# Mutating an antibody Fv against a DegP-like PDZ domain

The target is the PDZ domain of the probable periplasmic serine endoprotease DegP-like from Buchnera aphidicola subsp. Schizaphis graminum.

Target (residues written without a prefix): KNSVSLGDIYTGIEGADLSDCSLNGQKGVKIENIKLNTQASKIGFKKDDIIVEVNQKVINNLNDLKNILDSKPNILVFSVKRG

Starting Fv (heavy chain H: and light chain L:, each numbered sequentially): VH: QVQLVQSGAEVKKPGASVKVSCKASGYTFTDFNINWVRQAPGQGLEWMGWINPEEGRANYAQKVQGRVTMTADTSTSTAYMDLRSLRSDDTAVYYCARFSYDYDETQPSVWGQGTTVTVSS VL: DIVMTQTPLSLSVTPGQPASISCKSSQSQSLLTIGDALYWYLQKPGQPPQLLIYKASNRASGVPDRFSGSGSGTDFTLKISRVEAEDVGIYYCMQLGPKNNTFGQGTKVEIK

In silico complex, binder last:
Amino acid sequence: KNSVSLGDIYTGIEGADLSDCSLNGQKGVKIENIKLNTQASKIGFKKDDIIVEVNQKVINNLNDLKNILDSKPNILVFSVKRG
Amino acid sequence: QVQLVQSGAEVKKPGASVKVSCKASGYTFTDFNINWVRQAPGQGLEWMGWINPEEGRANYAQKVQGRVTMTADTSTSTAYMDLRSLRSDDTAVYYCARFSYDYDETQPSVWGQGTTVTVSS
Amino acid sequence: DIVMTQTPLSLSVTPGQPASISCKSSQSQSLLTIGDALYWYLQKPGQPPQLLIYKASNRASGVPDRFSGSGSGTDFTLKISRVEAEDVGIYYCMQLGPKNNTFGQGTKVEIK
């Protein structure tokens, strides 16, 4: 499964490896791995979180996430499914 | 220039429905959610929900869940809020508003002029 | 659900004197969030609200420098260094949350 480093998509949030997720009808971007002492871990991302929204826009896959991050927003509010 | 222009005042009886329109201009309509906020006489602002015009997906405040439908028509750049089973405590000014996370531009949040809905017997 | 609590709910201020309004969030602004999605609005009588402060501490275009915002996490403050007659109205803090947006109860500012 190909994963993408979050830091390569958005330099303000490093420390997470991401992949597309579609499990039991839940689409999103799964956090495959979190590196300790990084901005991703400090804002509270955890392994196996599924990012489902950013700034109240649905995220179905990495392409959706990249499209939002390409505008280089100063505020990002993430919604995740956990557990 | 960015504008949100709302439909005119409404007077309704309890149990009826009201549908308020909000026509957007001066920006790409699908880039921003349209939020609905109401204000009862002498009271504070109460967020009711938003519609994402690109997705057609809405999210509602718990207090109005089940009674409200928010929609958007991208061909006319118009958002709608339909509130059903009206009660006297739904009497309020209803605003549509565009909120932006990032204001690095000089463009502040944009509000419609408000639509007064009066619910009385 | 996030609750935004403002204090005081009403202020009566002598012209030229400072005013301070507190806004407290029931949930930290830093959880799963980059930046502070907290905003201050002024609603003048008979008008829709207008933006004063975005991202907790940044003045919107055209807002006089007597208005300042500060704070982080759960505690935020709006200060008016010298209240003028045109500042009369109701001040609201507002959060753009993960799903819901939330306003504080409002703080009415009047001139003594």
């Amino acid at each position: 499964k190909n994963s993408v480093s979050l830091g390569d998509i958005y330099t303000g949030i490093e420390g997470a490896d991401l992949s597309d997720c579609s499990l039991n009808g839940q689409k999103g971007v799964k956090i495959e791995n979190i590196k300790l002492n990084t901005q991703a871990s400090k804002i509270g991302f955890k392994k196996d979180d599924i990012i489902v929204e950013v700034n109240q826009k649905v995220i179905n896959n990495l392409n959706d996430l990249k499209n939002i991050l390409d505008s280089k927003p100063n505020i990002l509010v993430f919604s995740v499914k956990r557990g | 220039q960015v504008q949100l222009v709302q439909s005119g005042a409404e007077v309704k009886k309890p149990g009826a429905s009201v549908k308020v329109s909000c026509k957007a201009s001066g920006y790409t309509f699908t880039d921003f959610n349209i939020n609905w906020v109401r204000q009862a006489p002498g009271q504070g602002l109460e967020w009711m929900g938003w519609i994402n015009p690109e997705e057609g997906r809405a999210n509602y405040a718990q207090k109005v869940q089940g009674r409200v439908t928010m929609t958007a028509d991208t061909s006319t750049s118009t958002a709608y809020m339909d509130l059903r089973s009206l009660r006297s405590d739904d009497t309020a000014v209803y605003y549509c508003a565009r909120f932006s996370y990032d204001y690095d531009e000089t463009q502040p949040s944009v509000w419609g002029q408000g639509t007064t809905v009066t619910v009385s017997s | 659900d996030i609750v935004m609590t403002q204090t005081p709910l009403s202020l009566s201020v002598t012209p030229g004197q400072p005013a301070s309004i507190s806004c407290k969030s029931s949930q930290s602004q830093s959880l799963l969030t980059i930046g502070d999605a907290l905003y201050w609005y002024l609603q003048k009588p008979g008008q829709p609200p207008q933006l004063l402060i975005y991202k907790a501490s940044n003045r919107a275009s055209g807002v006089p420098d007597r208005f300042s915002g500060s704070g982080s996490g759960t505690d935020f403050t709006l200060k008016i260094s010298r209240v003028e007659a045109e500042d009369v109205g109701i001040y609201y803090c507002m959060q753009l949350g993960p799903k819901n947006n939330t306003f504080g109860q409002g703080t009415k500012v009047e001139i003594k």

All structures here, and all verdicts on whether a mutation strengthens, weakens or maintains binding, come from computation rather than measurement.

## L:L31→M + L:I34→V

In CDR-L1, L:L31 grazes the target's I43, while L:I34 rests against I13 and I43 and forms a backbone hydrogen bond with L76. The double mutation is computed to be favorable, and this mutant becomes the incumbent, the design on which further mutants are built and judged.

L:V34 keeps those interactions and adds packing with L76, L:M31 brushes V77 and F78, and L:T33 settles onto V77, although L:L32 loses its backbone bond to I43. A closer fit along the target's L76–V80 strand may explain the gain, but neither mutation can be credited alone.

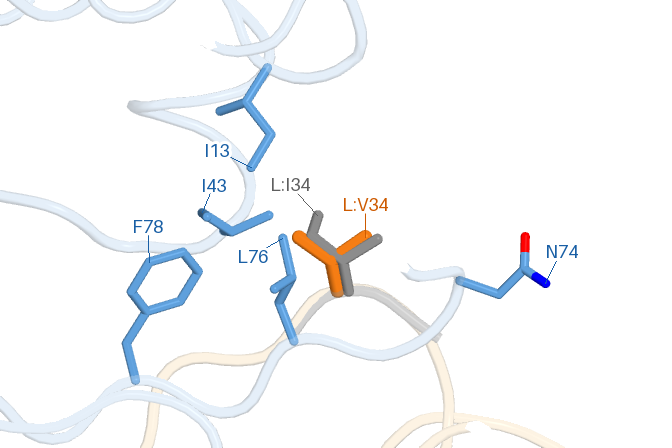
L:I34→V, with the old side chain gray, the new one orange, and target residues I13, I43, N74, L76 and F78 blue. Each close-up shows one of several predicted models, with close polar atoms joined by dashes; the text counts only contacts that most of the models share.

## H:E55→F + L:T33→W

H:E55 in CDR-H2 lightly contacts K57 and V58, and L:T33 in CDR-L1 lies against V77. Predicted affinity is far lower, and the incumbent stays.

The mutant cannot be placed reliably on the target. Tryptophan may be too bulky beside the strand, but the phenylalanine could also be responsible.

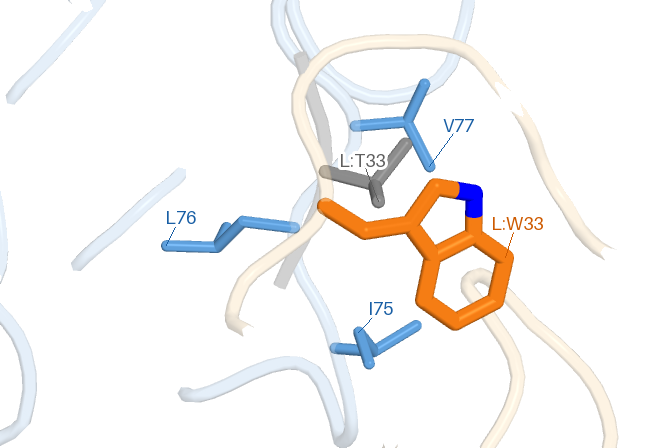
L:T33→W beside target residues I75, L76 and V77.

## H:D102→S + L:S30→Y

H:D102 in CDR-H3 leans on P73 and hydrogen-bonds to the backbone of N74 and I75. L:S30 in CDR-L1 skims F78, S79 and V80. The pair is predicted to impair binding and is dropped.

H:S102 only grazes K72, P73 and N74, while L:Y30 reaches R82. CDR-H3 gains backbone bonds to N74 and I75, but H:Y101 loses its packing with Q56 and V77, and L:K99 its bond to Q56. This rearrangement probably costs more than it returns, whichever mutation drives it.

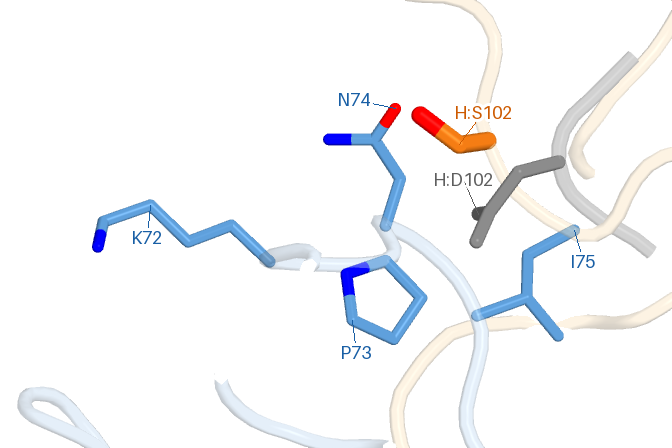
H:D102→S with target residues K72, P73, N74 and I75.

## L:P98→W

L:P98 in CDR-L3 sits against V77 and S79. The predicted effect of tryptophan is negative, so proline stays.

L:W98 retains packing with S79 but not V77, and H:D102 loses its bond to I75. Proline's compact ring, which also restricts the backbone, probably shapes the loop to this surface.

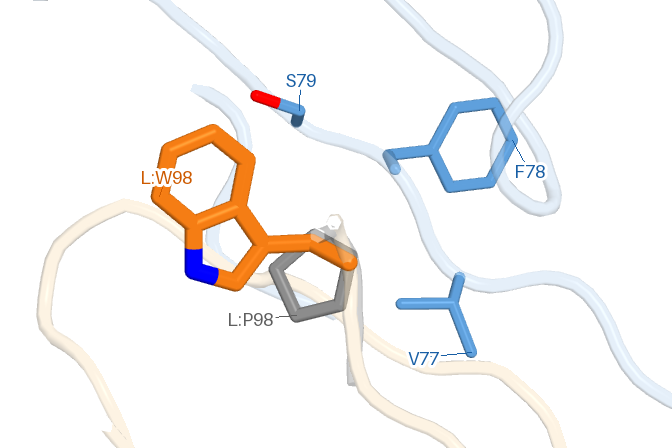
L:P98→W next to target residues V77, F78 and S79.

## L:L32→I

L:L32 in CDR-L1 nestles against G44, F45 and V80, and its backbone pairs with that of F78. Predicted affinity is higher with isoleucine, and the mutant becomes the incumbent.

L:I32 preserves these interactions and extends its packing to I43 and F78. The two side chains are equal in size, so shape is the likely cause. Branching at the β-carbon appears to fit this hydrophobic site, and it generally favors the extended backbone needed for strand pairing.

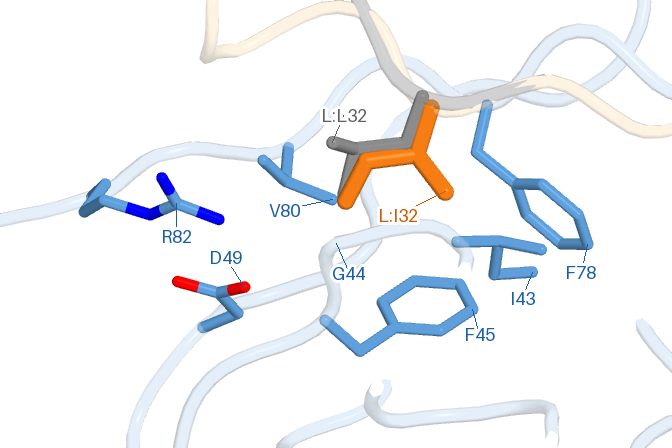
L:L32→I among target residues I43, G44, F45, F78 and V80.

## L:G35→W

L:G35 in CDR-L1 makes marginal contact with N74 and I75. The mutation is computed to be strongly unfavorable and is discarded.

No dependable model of the complex emerges. There may be little room for a large side chain, or the loop may need backbone angles that only glycine adopts easily.

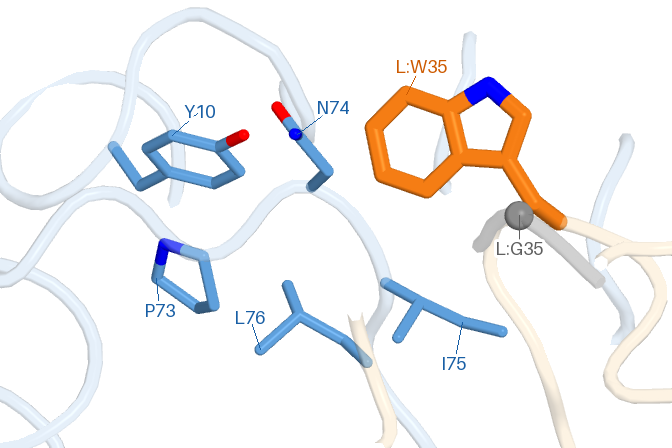
L:G35→W near target residues Y10, P73, N74, I75 and L76.

## H:D102→N

In the incumbent, H:D102 lies against P73 and N74 and hydrogen-bonds to the backbone of N74 and I75. Predicted affinity is essentially unchanged, and aspartate is retained.

H:N102 makes the same hydrogen bonds and rests on P73 and I75. Because a neutral residue of similar shape does as well, the negative charge seems dispensable.

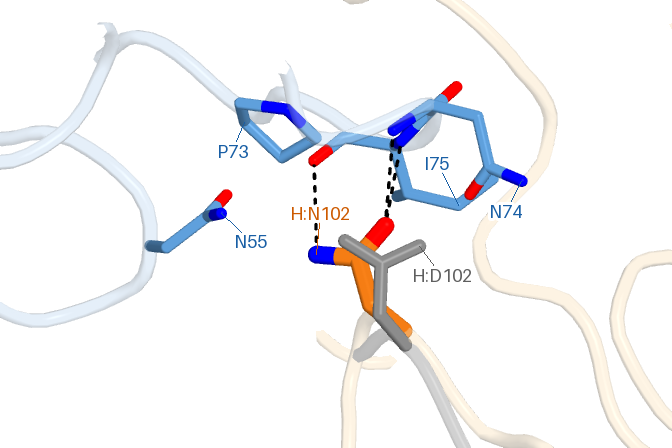
H:D102→N with target residues N55, P73, N74 and I75.

## H:W50→Y + L:D36→L

H:W50 in CDR-H2 both presses against Q56 and hydrogen-bonds to it, while L:D36 in CDR-L1 just reaches I75. Together the mutations are predicted to impair binding severely, and neither is kept.

H:Y50 maintains the packing without the hydrogen bond, and L:L36 remains peripheral. L:V34 gains contact with I43, but L:T33 loses its packing with V77 and L:K99 its bond to Q56. Poorer hydrogen bonding to Q56 is a plausible cause, though replacing the aspartate could also disturb CDR-L1.

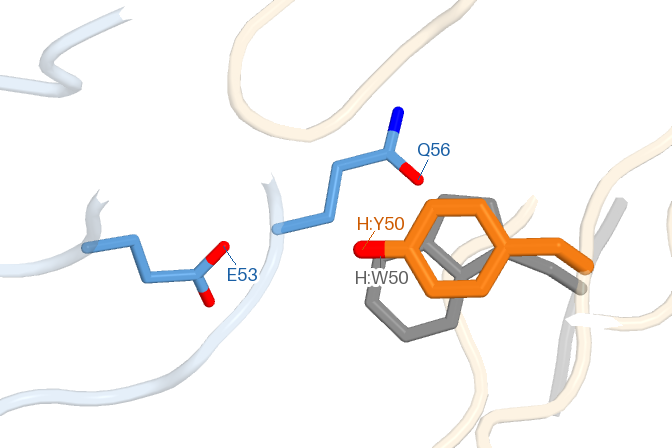
H:W50→Y beside target residues E53 and Q56.

## L:N100→L

L:N100 in CDR-L3 has only a glancing contact with Q56. The predicted effect is neutral, and the incumbent stands.

L:L100 is just as peripheral, so its hydrophobic side chain probably finds little to bury. The contact of H:D102 with P73 and the bond from L:K99 to Q56 disappear without evident cost, a warning against explaining an outcome by any single lost contact.

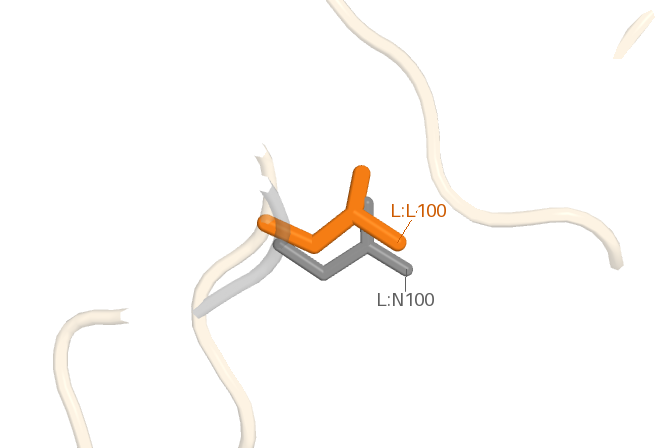
L:N100→L, with no target residue near enough to be drawn.

## L:L96→I

L:L96 in CDR-L3 brushes V77. With isoleucine, predicted affinity is much lower, so leucine remains.

L:I96 grazes Q56 and V77. Elsewhere, H:D102 loses its hold on P73 and I75, and L:K99 its bond to Q56. Similar losses are tolerated in the previous mutant, so the contacts do not explain so large a drop. β-Branching may distort the base of the loop.

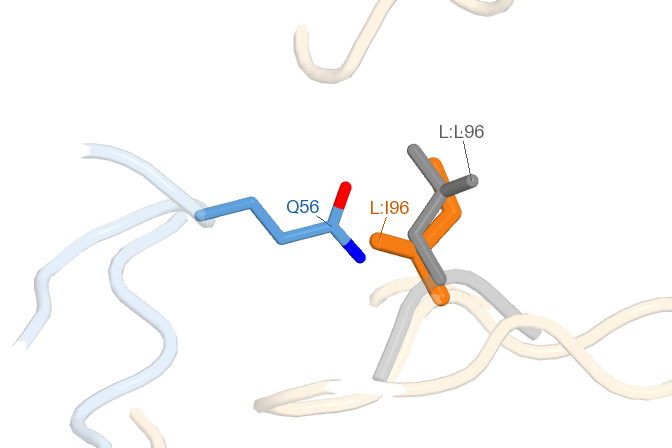
L:L96→I near target residue Q56.

## L:I32→F

L:I32 fits against I43, G44, F45, F78 and V80 and shares a backbone bond with F78. Phenylalanine is computed to be unfavorable and is not adopted.

L:F32 keeps the backbone bond and reaches R82, but gives up packing with I43 and F78. Leucine lacks those same contacts, which suggests that filling this part of the site matters more than adding hydrophobic bulk.

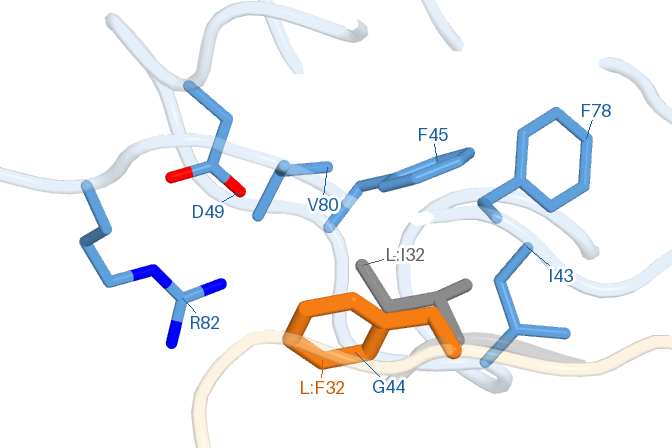
L:I32→F among target residues I43, G44, F45, F78, V80 and R82.

## H:E55→Q

In the incumbent, H:E55 rests on V58 and hydrogen-bonds to its backbone. The mutation is predicted to improve binding, making this mutant the incumbent.

H:Q55 has no persistent target contact, L:I32 loses its packing with V80, and L:K99 loses its salt bridge to E53. These changes do not account for the gain. Removing a charge might lower the cost of shedding water at the interface edge, but that is conjecture.

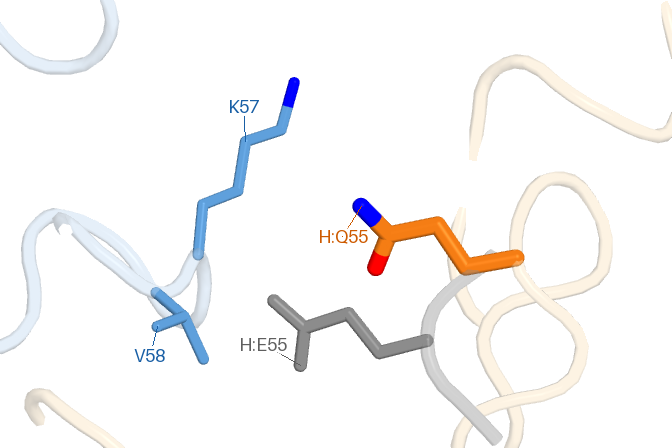
H:E55→Q near target residues K57 and V58.

## L:P98→L

L:P98 now forms a backbone bond with Q56 as well as lying against V77 and S79. The predicted effect of leucine is strongly negative, and the incumbent is unchanged.

The mutant's position on the target is uncertain. Both leucine and the much larger tryptophan fall short here, which points to proline's ring and backbone constraint more than to a simple size limit.

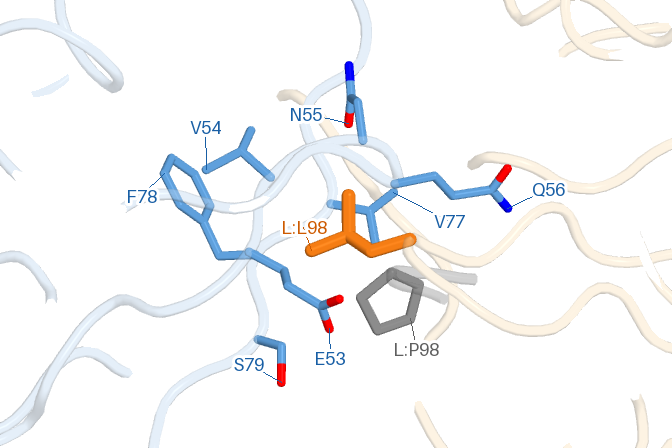
L:P98→L laid onto the earlier design's pose, with target residues including Q56, V77 and S79.

## L:G97→Y

L:G97 in CDR-L3 hydrogen-bonds to Q56 through its backbone. Tyrosine is predicted to impair binding greatly, so glycine stays.

There is no trustworthy bound structure to inspect. A large side chain may crowd the loop where its backbone approaches Q56.

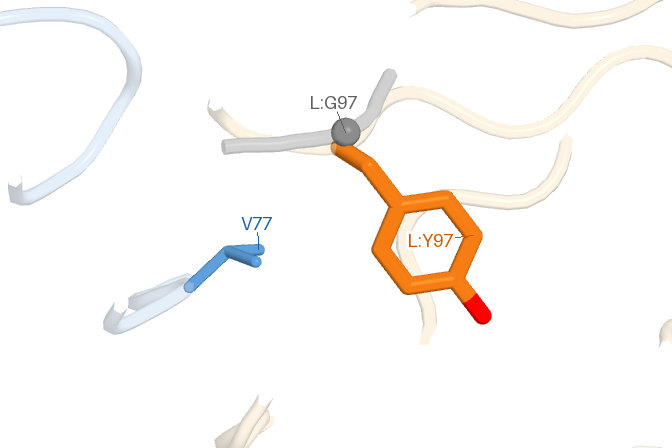
L:G97→Y beside target residue V77.

## H:Y101→F + L:G97→R

H:Y101 in CDR-H3 lies across N55, Q56, I75 and V77 and, like L:G97, hydrogen-bonds to Q56. The combination is computed to be highly unfavorable and is rejected.

H:F101 now rests on N74 and I75, while L:R97 merely skims Q56 and V77. L:I32 regains V80, but both mutated positions and L:P98 lose their bonds to Q56. The preceding mutant casts suspicion on replacing the glycine, although this pair alone cannot settle the matter.

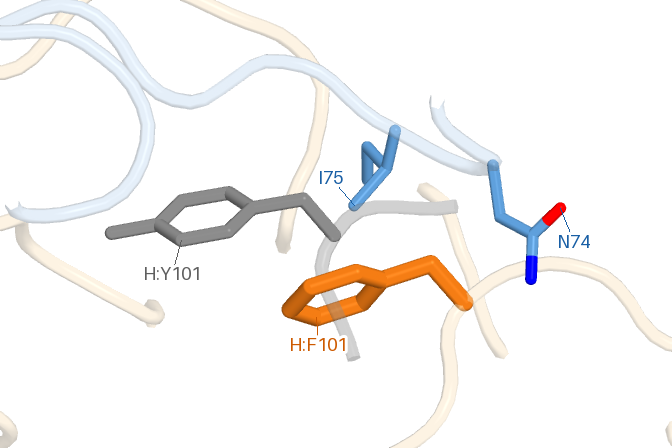
H:Y101→F with target residues N74 and I75, the old binder laid onto the new pose.

## H:Y101→F

Here H:Y101, with its Q56 hydrogen bond and its packing against N55, Q56, I75 and V77, is mutated alone. Predicted affinity is about the same, and the incumbent keeps tyrosine.

H:F101 preserves the packing without the hydrogen bond, and L:I32 again reaches V80. The ring therefore seems to matter more than the hydroxyl. By inference, the previous loss stems from L:G97→R, alone or in combination.

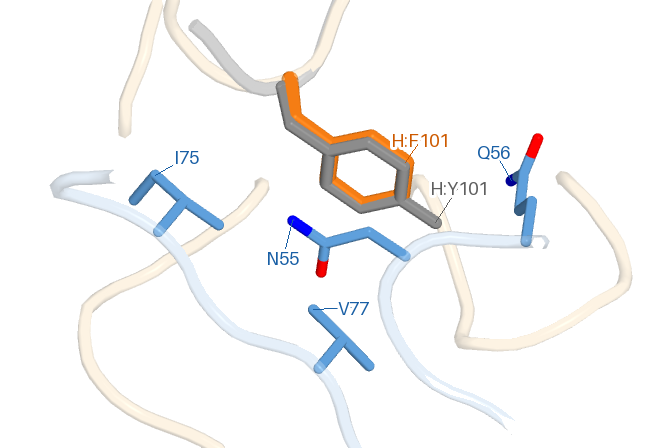
H:Y101→F with target residues N55, Q56, I75 and V77.

## H:D102→K + L:I32→L

H:D102 leans on P73, while L:I32 contacts I43, G44, F45 and F78 and pairs with the F78 backbone. Predicted affinity is far lower, and the pair is not carried forward.

H:K102 bonds to the backbone of S71. L:L32 keeps its backbone bond but trades packing with I43 and F78 for V80. H:Y101 leaves V77, although CDR-H3 gains backbone bonds to N74 and I75 and H:E54 forms a salt bridge with K57. The earlier comparison with isoleucine suggests that leucine explains part of the loss, and the long lysine may add to it by displacing CDR-H3.

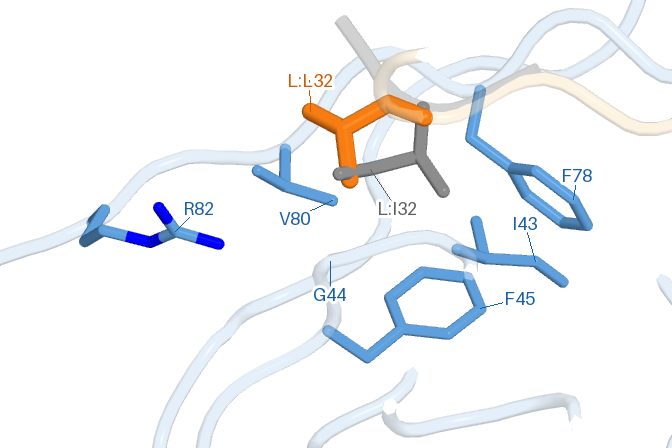
L:I32→L among target residues I43, G44, F45, F78 and V80.

## The resulting design

The best design carries L:L31→M + L:L32→I + L:I34→V + H:E55→Q. Its predicted affinity is far higher than that of the starting Fv, and its interface is modelled with confidence.

Final Fv: VH: QVQLVQSGAEVKKPGASVKVSCKASGYTFTDFNINWVRQAPGQGLEWMGWINPEQGRANYAQKVQGRVTMTADTSTSTAYMDLRSLRSDDTAVYYCARFSYDYDETQPSVWGQGTTVTVSS VL: DIVMTQTPLSLSVTPGQPASISCKSSQSQSMITVGDALYWYLQKPGQPPQLLIYKASNRASGVPDRFSGSGSGTDFTLKISRVEAEDVGIYYCMQLGPKNNTFGQGTKVEIK

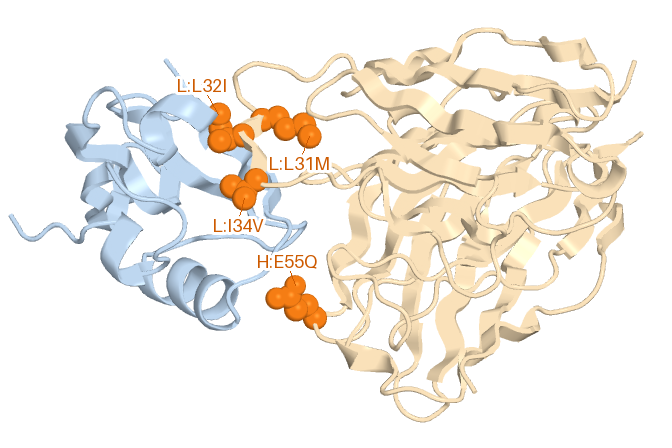
The whole final complex, with the target pale blue, the binder pale orange and the side chains that differ from the start as orange spheres.

## What this target wants from a binder

The predictions favor a CDR-L1 that runs along the target's L76–V80 strand, with backbone bonds from L:S30 to V80, L:I32 to F78 and L:V34 to L76. At L:32 they prefer isoleucine to leucine or phenylalanine, apparently for its fit against I43 and F78. L:M31 and L:T33 cover V77, and L:V34 meets I13 and L76, though the methionine and valine are supported only as a pair.

They also favor surrounding Q56 with hydrogen-bond partners, including H:N33, H:W50, L:N101 and the backbone of L:G97 through L:K99, while H:R57 pairs with nearby E53. CDR-L3 does best with L:L96, L:G97 and L:P98 intact. Either tyrosine or phenylalanine serves at H:101, and either aspartate or asparagine at H:102. At H:55, neutral glutamine is preferred to glutamate.

The changes to avoid, on these predictions, are bulky replacements for L:G35 or L:G97, loss of the proline at L:98, and isoleucine at L:96. Even a residue that scarcely meets the target may hold a binding loop in shape.